User: The target is a YegP family protein from the Bacteroidota/Chlorobiota group.

Target sequence: MKNPKFQIYTGANKKVYFRLKSGNGQVVLQSQGYKTKAGAKAGVASVKTHARSVKNFDVKQSKNGKYHFNLISKNKQIVGSSQMYTEKRGCNNGMGAVKKNASSKIEDLT

Starting nanobody, numbered sequentially along the chain: QVQLVESGGGLVQVGGSLRLSCVVSGSIFDISEVGWYRQAPGKRREMVADITINGDTDYAGSVKGRFTISRDNAKKTSYLQMNNVKPEDTGVYYCRLDNFGDYWGQGTQVTVSS

In silico complex, binder last:
Amino acid sequence: MKNPKFQIYTGANKKVYFRLKSGNGQVVLQSQGYKTKAGAKAGVASVKTHARSVKNFDVKQSKNGKYHFNLISKNKQIVGSSQMYTEKRGCNNGMGAVKKNASSKIEDLT
Amino acid sequence: QVQLVESGGGLVQVGGSLRLSCVVSGSIFDISEVGWYRQAPGKRREMVADITINGDTDYAGSVKGRFTISRDNAKKTSYLQMNNVKPEDTGVYYCRLDNFGDYWGQGTQVTVSS
């Protein structure tokens, strides 16, 4: 059984990203790129703050019938996005996983 | 199935303008950062510009002030407006989607003539 965690990592063009892994190892939330590690860490703190309210989860359904959600901040900025789910129940479970694990520890892979 | 199709390339005179388009056939666009990259003959592929889902942009120093990246989420399309082109802008231009996986288009050729 794996512990849930945030991972901060370096991606393309030297941008820094975070992702949240649930206890089963699935990535349930992934960020856009930040210019600095401090920015990515602030993004993780933003997940902790905003995941407390279901109102901050914006669920979308694509034309192909797949679902994803965005976690939004008070300024309507996307803090992170989910994977595409084939079923709404999976999308709902993913949102629950973000809420449950939003206070997880950070593993710094940079 | 995700496909990225670049278009708008061609021959352009030094100092001229071109607009490149990248059309994405899948909803993955909605959760992806879009990047434009280019590769000149004999050189490595280099980042030109990117744009986040929130609309934040970043540019390579060599194109800053001359190129503008944008995205139209309703059309699942990214644009690269190339102004005041220079011979060193010649190359194959690729769009890229970055999220839980890597997706690349097949590229469109831009040739800047003197």

Expert: All structures and outcomes here come from computer predictions, not from laboratory measurements.

User: The first trial is Arg96Tyr in the binder's CDR3, where the arginine only grazes the target's Ala12. Is predicted binding impaired?

Expert: Yes, severely, and the variant cannot be placed reliably on the target. So faint a contact does not explain the loss. The arginine's charge or shape may matter to the nanobody itself.

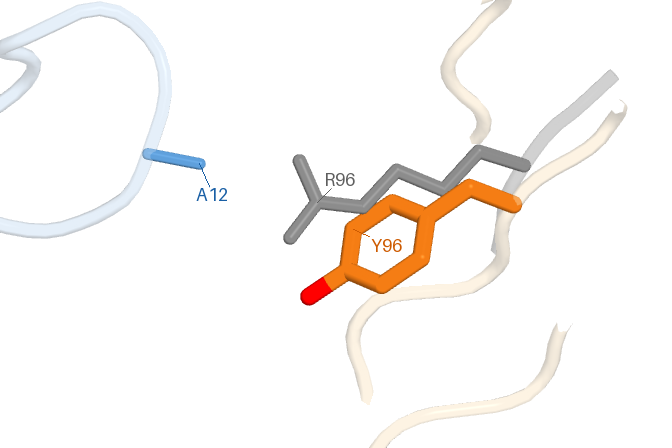
Arg96Tyr beside the target's Ala12, with the old side chain gray, the new one orange and target residues blue. Dashes in these pictures mark polar contacts in a single prediction; a bond that most other predictions lack is treated as absent in the text.

User: In CDR1, Ile28 brushes the target's Met84. Is Ile28Val predicted to strengthen or weaken binding?

Expert: Neither; predicted binding stays about the same. Valine makes the same light contact, so isoleucine's extra carbon probably contributes little. The starting sequence remains the working design.

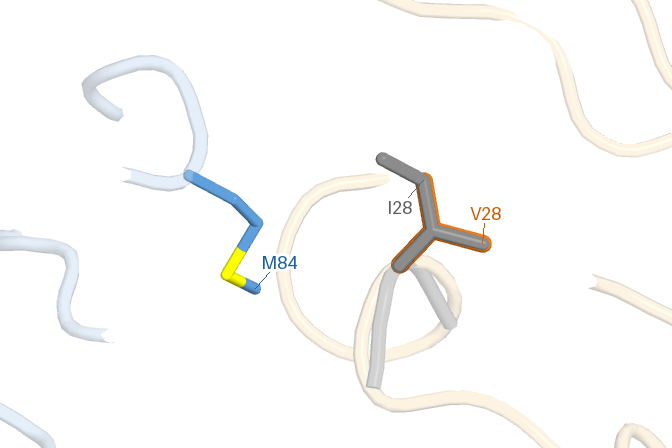
Ile28Val with the target's Met84.

User: Next door, the binder's Ser27 rests against that same methionine. Does Ser27Trp enhance binding in the model?

Expert: No, it sharply reduces predicted binding, leaving the arrangement of the complex uncertain. Tryptophan can pair well with methionine, but its double ring may be too large for a spot that serine fits.

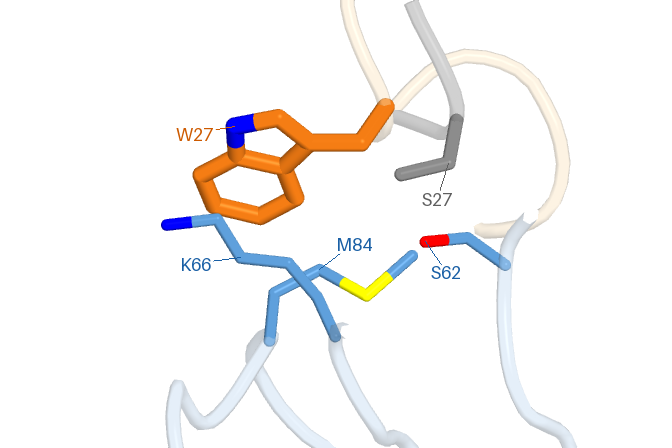
Ser27Trp near the target's Ser62, Lys66 and Met84.

User: Asn54 in CDR2 lies against the target's Gln77 and Ile78 and hydrogen-bonds to the latter's backbone. Would Asn54Phe be expected to outcompete the working design?

Expert: No, it would plausibly lose by a wide margin, and no dependable docking emerges. Phenylalanine adds bulk and has no polar group to offer the target's backbone, either of which could be responsible.

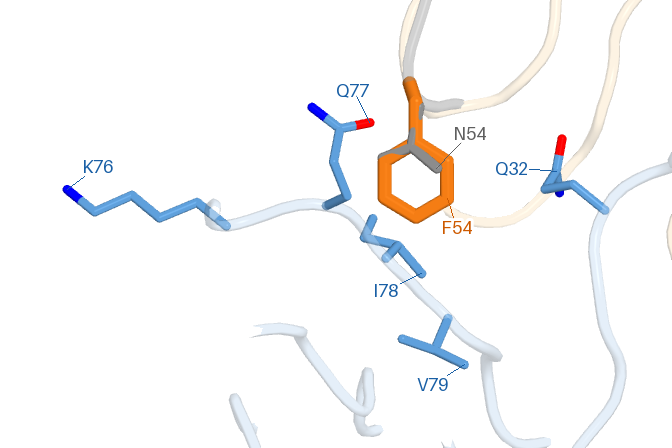
Asn54Phe, laid onto the earlier design's pose, with the target's Gln32, Gln77 and Ile78.

User: Also in CDR2, Asp50 forms a salt bridge with the target's Lys15. Is Asp50Met expected to increase affinity?

Expert: No; a decrease is expected, and the binder's position becomes doubtful. Methionine is uncharged, so the likely cost is the lost pairing with the positive lysine.

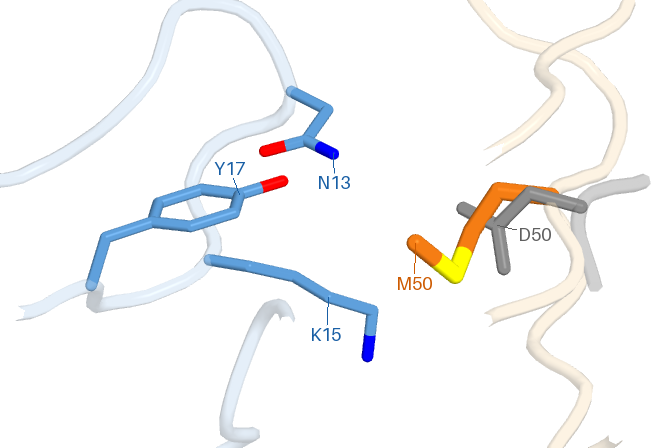
Asp50Met with the target's Asn13, Lys15 and Tyr17.

User: Asp98 in CDR3 just reaches the target's Tyr17. Determine whether Asp98Val retains, exceeds or falls short of the working design's predicted binding.

Expert: It far exceeds it in the prediction, and Asp98Val enters the working design. Valine touches the target's Tyr17 and Asn13 only lightly, so contacts alone hardly explain the gain. It may help to remove a charge that has no partner on the target, since shielding such a charge from water is costly.

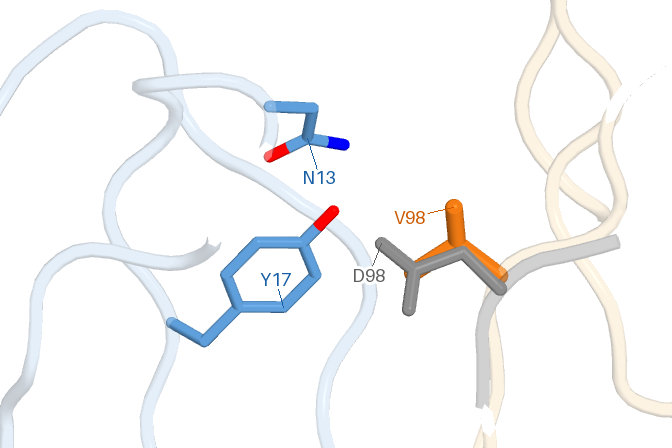
Asp98Val with the target's Asn13 and Tyr17.

User: In CDR2, Thr52 sits against the target's Gln32, while Asn54 meets its Gln77 and Ile78, bonding to the latter's backbone. Is modelled binding impaired by Thr52Tyr + Asn54Val?

Expert: Yes, it is heavily impaired, with no trustworthy placement of the binder. Tyrosine may crowd the glutamine, and valine, like phenylalanine earlier, lacks asparagine's hydrogen-bonding side chain. The two effects cannot be separated.

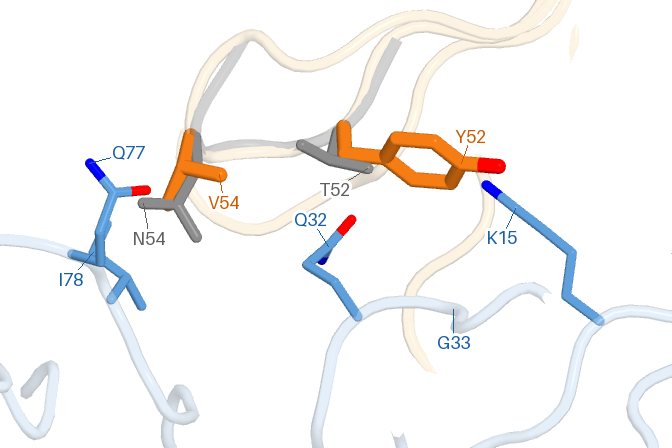
Thr52Tyr + Asn54Val, laid onto the earlier design's pose, with the target's Gln32, Gln77 and Ile78.

User: The binder's Arg96 now skims the target's Ala12 and Asn13. Is Arg96Val predicted to strengthen or weaken binding?

Expert: It is predicted to weaken it greatly. Valine keeps no consistent contact with the target. Both a large aromatic and a small aliphatic replacement fare badly, which suggests that arginine's charge or reach matters more than its sparse contacts reveal.

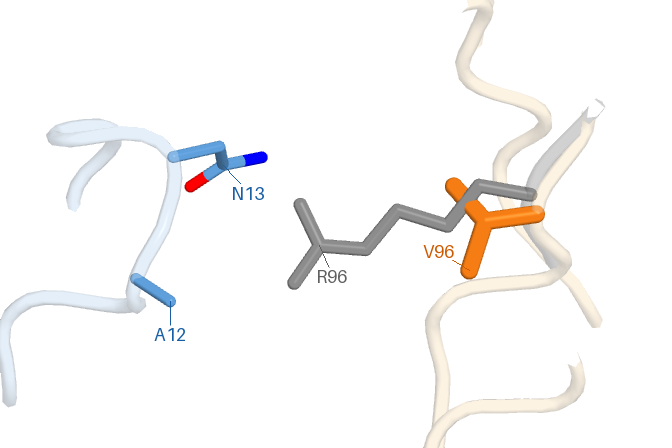
Arg96Val with the target's Ala12 and Asn13.

User: Ile53 in CDR2 nestles against the target's Gln32 and Ile78, and its backbone hydrogen-bonds to that glutamine. Does Ile53Val enhance computed binding?

Expert: No, computed binding is essentially unaltered, and isoleucine stays. Valine keeps both contacts and the backbone bond, while the binder's Glu33 shifts its packing from the target's Tyr17 to Lys15. A slightly smaller aliphatic side chain seems sufficient.

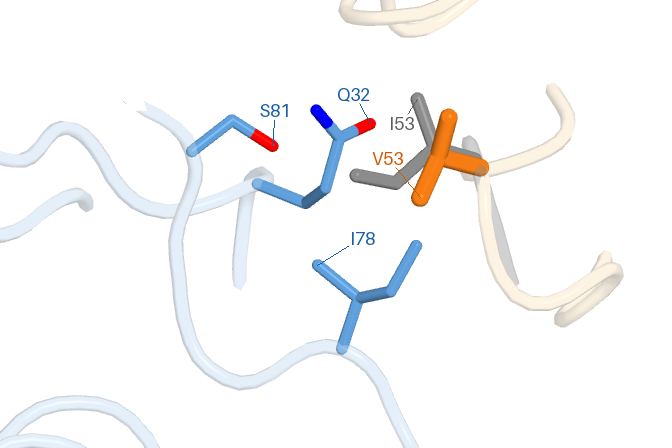
Ile53Val with the target's Gln32, Ile78 and Ser81.

User: Ile31 in CDR1 presses against the target's His68, Ser81 and Met84. Would Ile31His be expected to outcompete the working design?

Expert: No, it would plausibly lose badly. Histidine still meets the target's His68 and Met84 but loses Ser81, and a new hydrogen bond from the binder's Glu33 to the target's Asn13 does not compensate. A flat, polar ring probably fills this patch less well than a branched hydrocarbon.

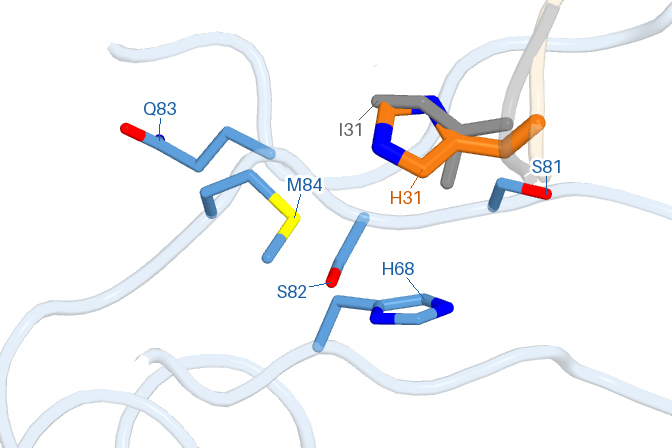
Ile31His with the target's His68, Ser81 and Met84.

User: The binder's Thr52 and Ile53 both contact the target's Gln32, with Ile53 also bonding to it through the backbone and touching its Ile78. Is Thr52Leu + Ile53Leu expected to increase affinity?

Expert: No; a large decrease is expected, and the model finds no convincing complex. Leucine at 52 adds bulk and removes a hydroxyl beside a polar residue, which may be the problem, though this trial cannot assign the loss to either substitution.

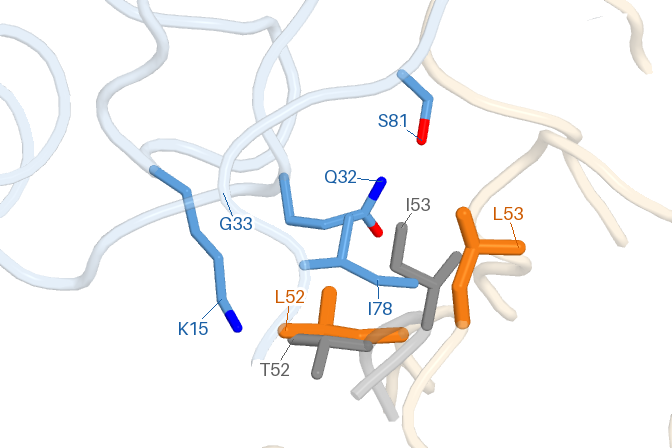
Thr52Leu + Ile53Leu with the target's Gln32, Gly33 and Ile78.

User: Phe100 in CDR3 lies across the target's Val27, Gln30, Ser82 and Gln83, and the binder's Thr52 still meets the target's Gln32. Does Thr52Leu + Phe100Gly retain, exceed or fall short of the working design's predicted binding?

Expert: It falls far short in the prediction, with the docking unresolved. Glycine removes the whole aromatic side chain, probably leaving a gap, but leucine at 52 may do its own damage.

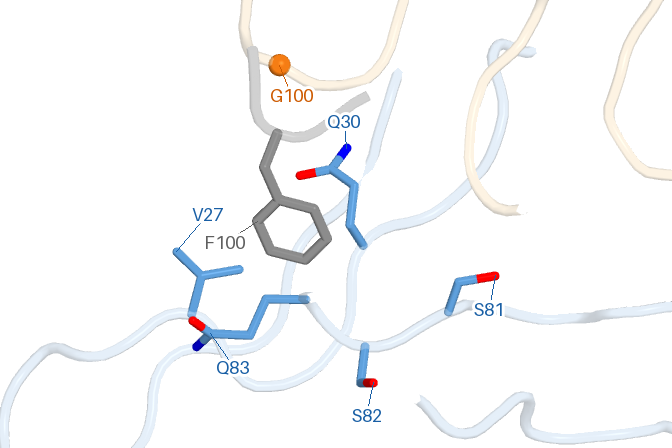
Phe100Gly, laid onto the earlier design's pose, with the target's Val27, Gln30, Ser82 and Gln83.

User: Consider the binder's Ile53 again, which touches the target's Gln32 and Ile78 and makes a backbone bond to the former. Is predicted binding impaired by Ile53His?

Expert: Yes, strongly. Histidine reaches both target residues, but the backbone hydrogen bond disappears. Since valine is tolerated, the site seems to prefer an aliphatic side chain, perhaps to match the target's nonpolar Ile78.

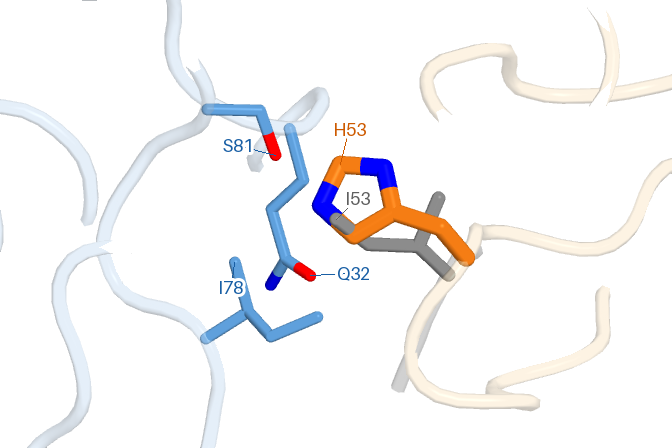
Ile53His with the target's Gln32, Ile78 and Ser81.

User: The binder's Phe100 covers the target's Val27, Gln30, Ser82 and Gln83. Is Phe100Tyr predicted to strengthen or weaken binding?

Expert: It is predicted to strengthen it, and Phe100Tyr joins Asp98Val in the working design. Tyrosine preserves the ring's contacts and adds hydrogen bonds to the target's backbone at Gln30, Ser81 and Gln83. Its hydroxyl likely satisfies backbone groups that phenylalanine could only cover.

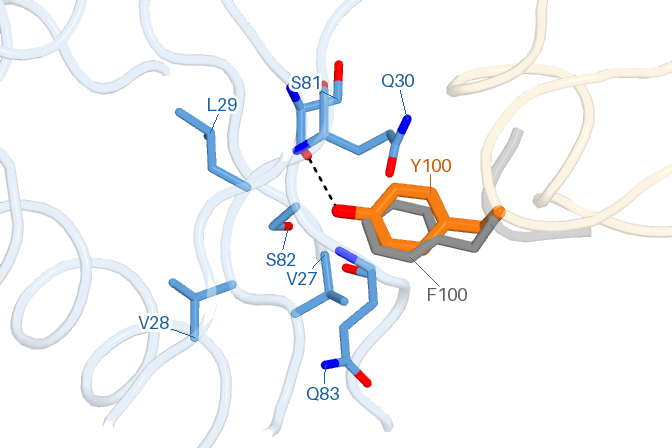
Phe100Tyr with the target's Val27, Gln30, Ser81, Ser82 and Gln83.

User: The binder's Ile31 contacts the target's His68, Ser81, Gln83 and Met84, and Tyr100 makes the ring contacts and hydrogen bonds just described. Does Ile31Tyr + Tyr100Ala enhance modelled binding?

Expert: No, it reduces modelled binding drastically, and the binder has no well-defined position. Alanine gives up both ring and hydroxyl, while tyrosine at 31 puts a ring where histidine already fares poorly. Either or both could be responsible.

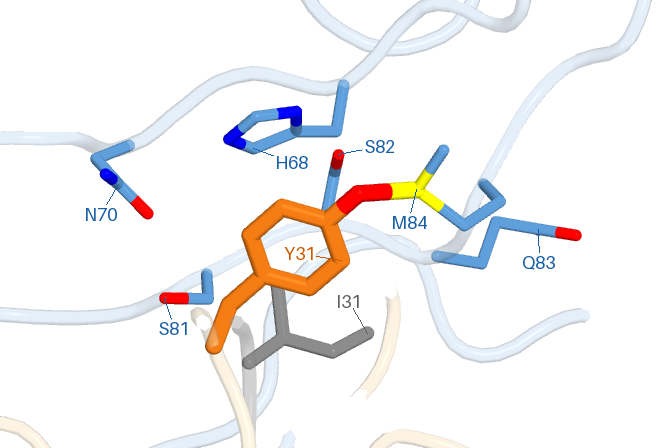
Ile31Tyr with the target's His68, Ser81, Gln83 and Met84.

User: Glu33 in CDR1 forms a salt bridge with the target's Lys15, touches its Tyr17 and Gln32, and hydrogen-bonds to its Tyr17 and Gly33 backbone. Asn99 in CDR3 only brushes the target's Tyr17, Gln30 and Ser31. Would Glu33Asp + Asn99Gly be expected to outcompete the working design?

Expert: Yes, plausibly by a wide margin, and both substitutions are carried forward. Aspartate loses the salt bridge but keeps the other contacts, and the backbone of Gly99 hydrogen-bonds to the target's Gln30. The binder's Thr52 and Asn54 backbone gain hydrogen bonds to the target's Gln32, and Ile53 gains packing there, while Arg96 loses contact with the target's Asn13. Shorter side chains may let the loops settle closer, but neither substitution can be credited alone.

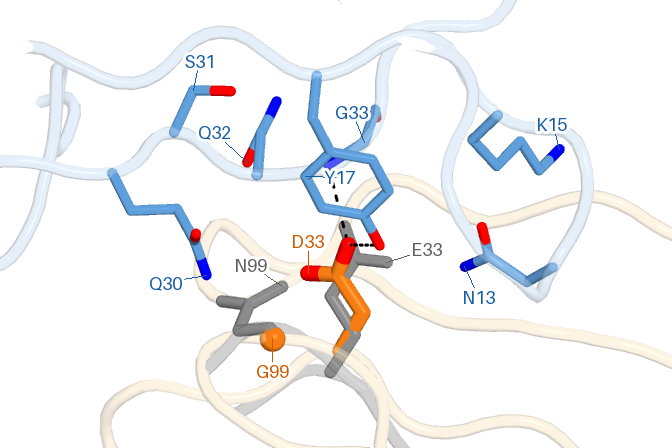
Glu33Asp + Asn99Gly with the target's Lys15, Tyr17, Gln30, Gln32 and Gly33.

User: The binder's Thr52 now both touches and hydrogen-bonds to the target's Gln32. Is Thr52Ser expected to increase affinity?

Expert: No; little change is expected, so threonine stays. Serine keeps the contact and the bond, suggesting that the hydroxyl is useful and the methyl group dispensable.

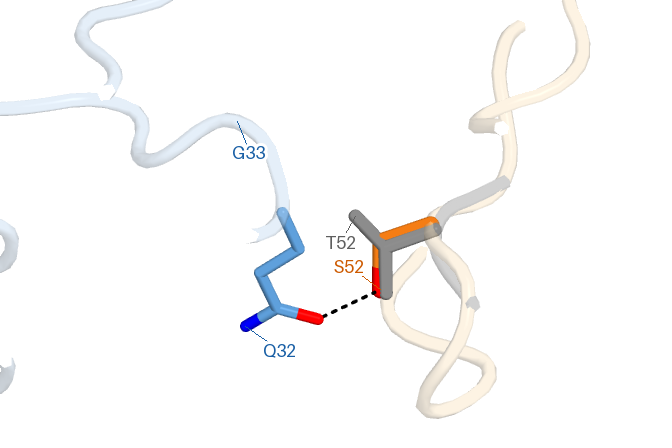
Thr52Ser with the target's Gln32 and Gly33.

User: Along with Thr52 and its bond to the target's Gln32, CDR2 holds Asp58, which rests on the target's Lys35 and forms salt bridges with it and Lys15. Does Thr52Val + Asp58Asn retain, exceed or fall short of the working design's predicted binding?

Expert: It falls far short in the prediction, and the binder docks differently. Val52 now grazes the target's Arg19 and Leu109, while Asn58 finds no lasting partner. Both substitutions roughly preserve shape, so the lost hydroxyl, the lost charge or both are the likely cause.

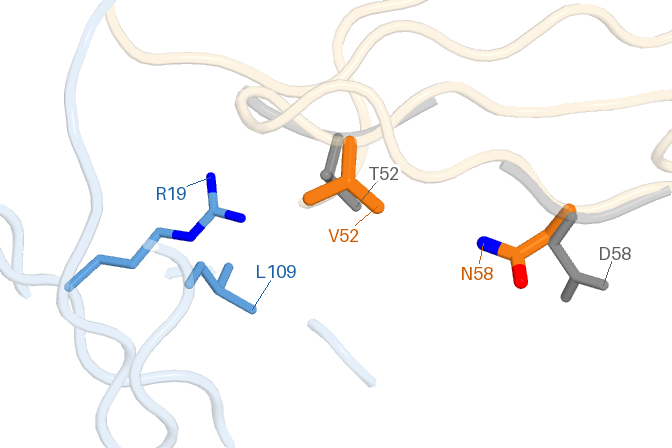
Thr52Val + Asp58Asn, with the old binder laid onto the new pose, near the target's Arg19 and Leu109.

User: The binder's Ile53 still leans on the target's Gln32 and Ile78. Is predicted binding impaired by Ile53Leu?

Expert: No, it is preserved, and the working design is unchanged. Leucine makes the same contacts, consistent with a site that accepts several aliphatic shapes. This points toward Thr52Leu as the trouble in their earlier pairing, although the rest of the binder has changed since then.

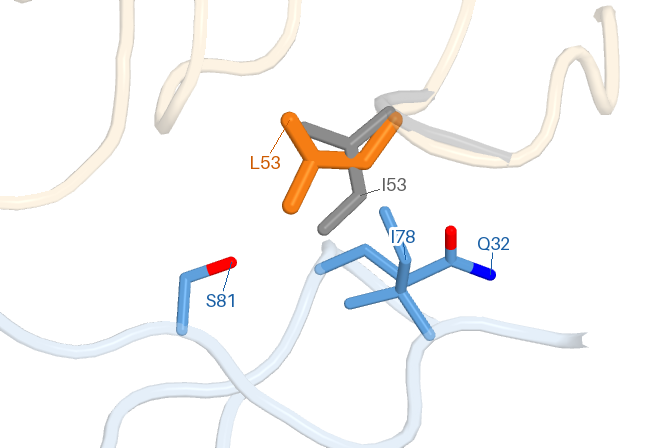
Ile53Leu with the target's Gln32, Ile78 and Ser81.

User: Which design is best overall?

Expert: The one carrying Glu33Asp + Asp98Val + Asn99Gly + Phe100Tyr. It is predicted to bind far better than the starting nanobody, with a confidently modelled interface.

Final sequence: QVQLVESGGGLVQVGGSLRLSCVVSGSIFDISDVGWYRQAPGKRREMVADITINGDTDYAGSVKGRFTISRDNAKKTSYLQMNNVKPEDTGVYYCRLVGYGDYWGQGTQVTVSS

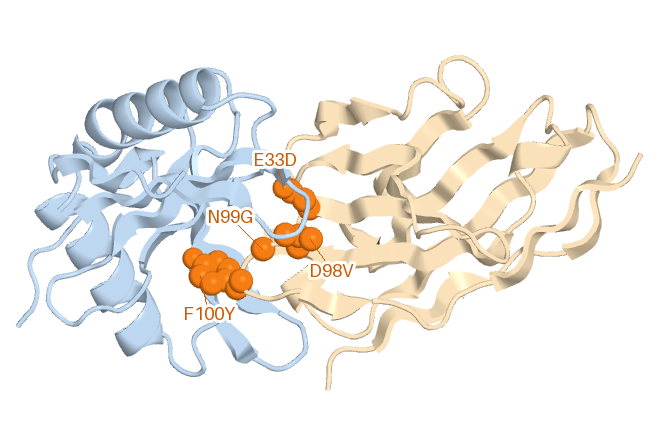
The whole final complex, with the target pale blue, the binder pale orange and the side chains that differ from the start shown as orange spheres.

User: What does this target want from a binder?

Expert: The predictions favor a tyrosine at binder position 100, covering the target's Val27, Gln30 and Ser81 to Gln83 and bonding to the backbone there. They prefer valine to aspartate at 98, beside the target's Asn13 and Tyr17. Asp33 and Gly99 are favored as a pair, engaging the target's Tyr17 and Gln30 respectively.

Around the target's Gln32 and Ile78, they favor a small hydroxyl side chain at binder position 52, isoleucine, valine or leucine at 53, and asparagine at 54. The binder's Asp50 and Asp58 supply negative charge for the target's Lys15, with Asp58 also reaching Lys35, though it is never tested alone. Near the target's Met84, the binder is best left with Ile31 and a small Ser27, while 28 accepts isoleucine or valine. Arg96 is worth keeping despite its modest contacts.

The predictions argue against bulky rings at binder positions 27 and 54, histidine at 31 or 53, and losing the charge at 50 or 96. Removing the hydroxyl at 52 or the ring at 100 also looks risky, although that evidence comes only from paired substitutions.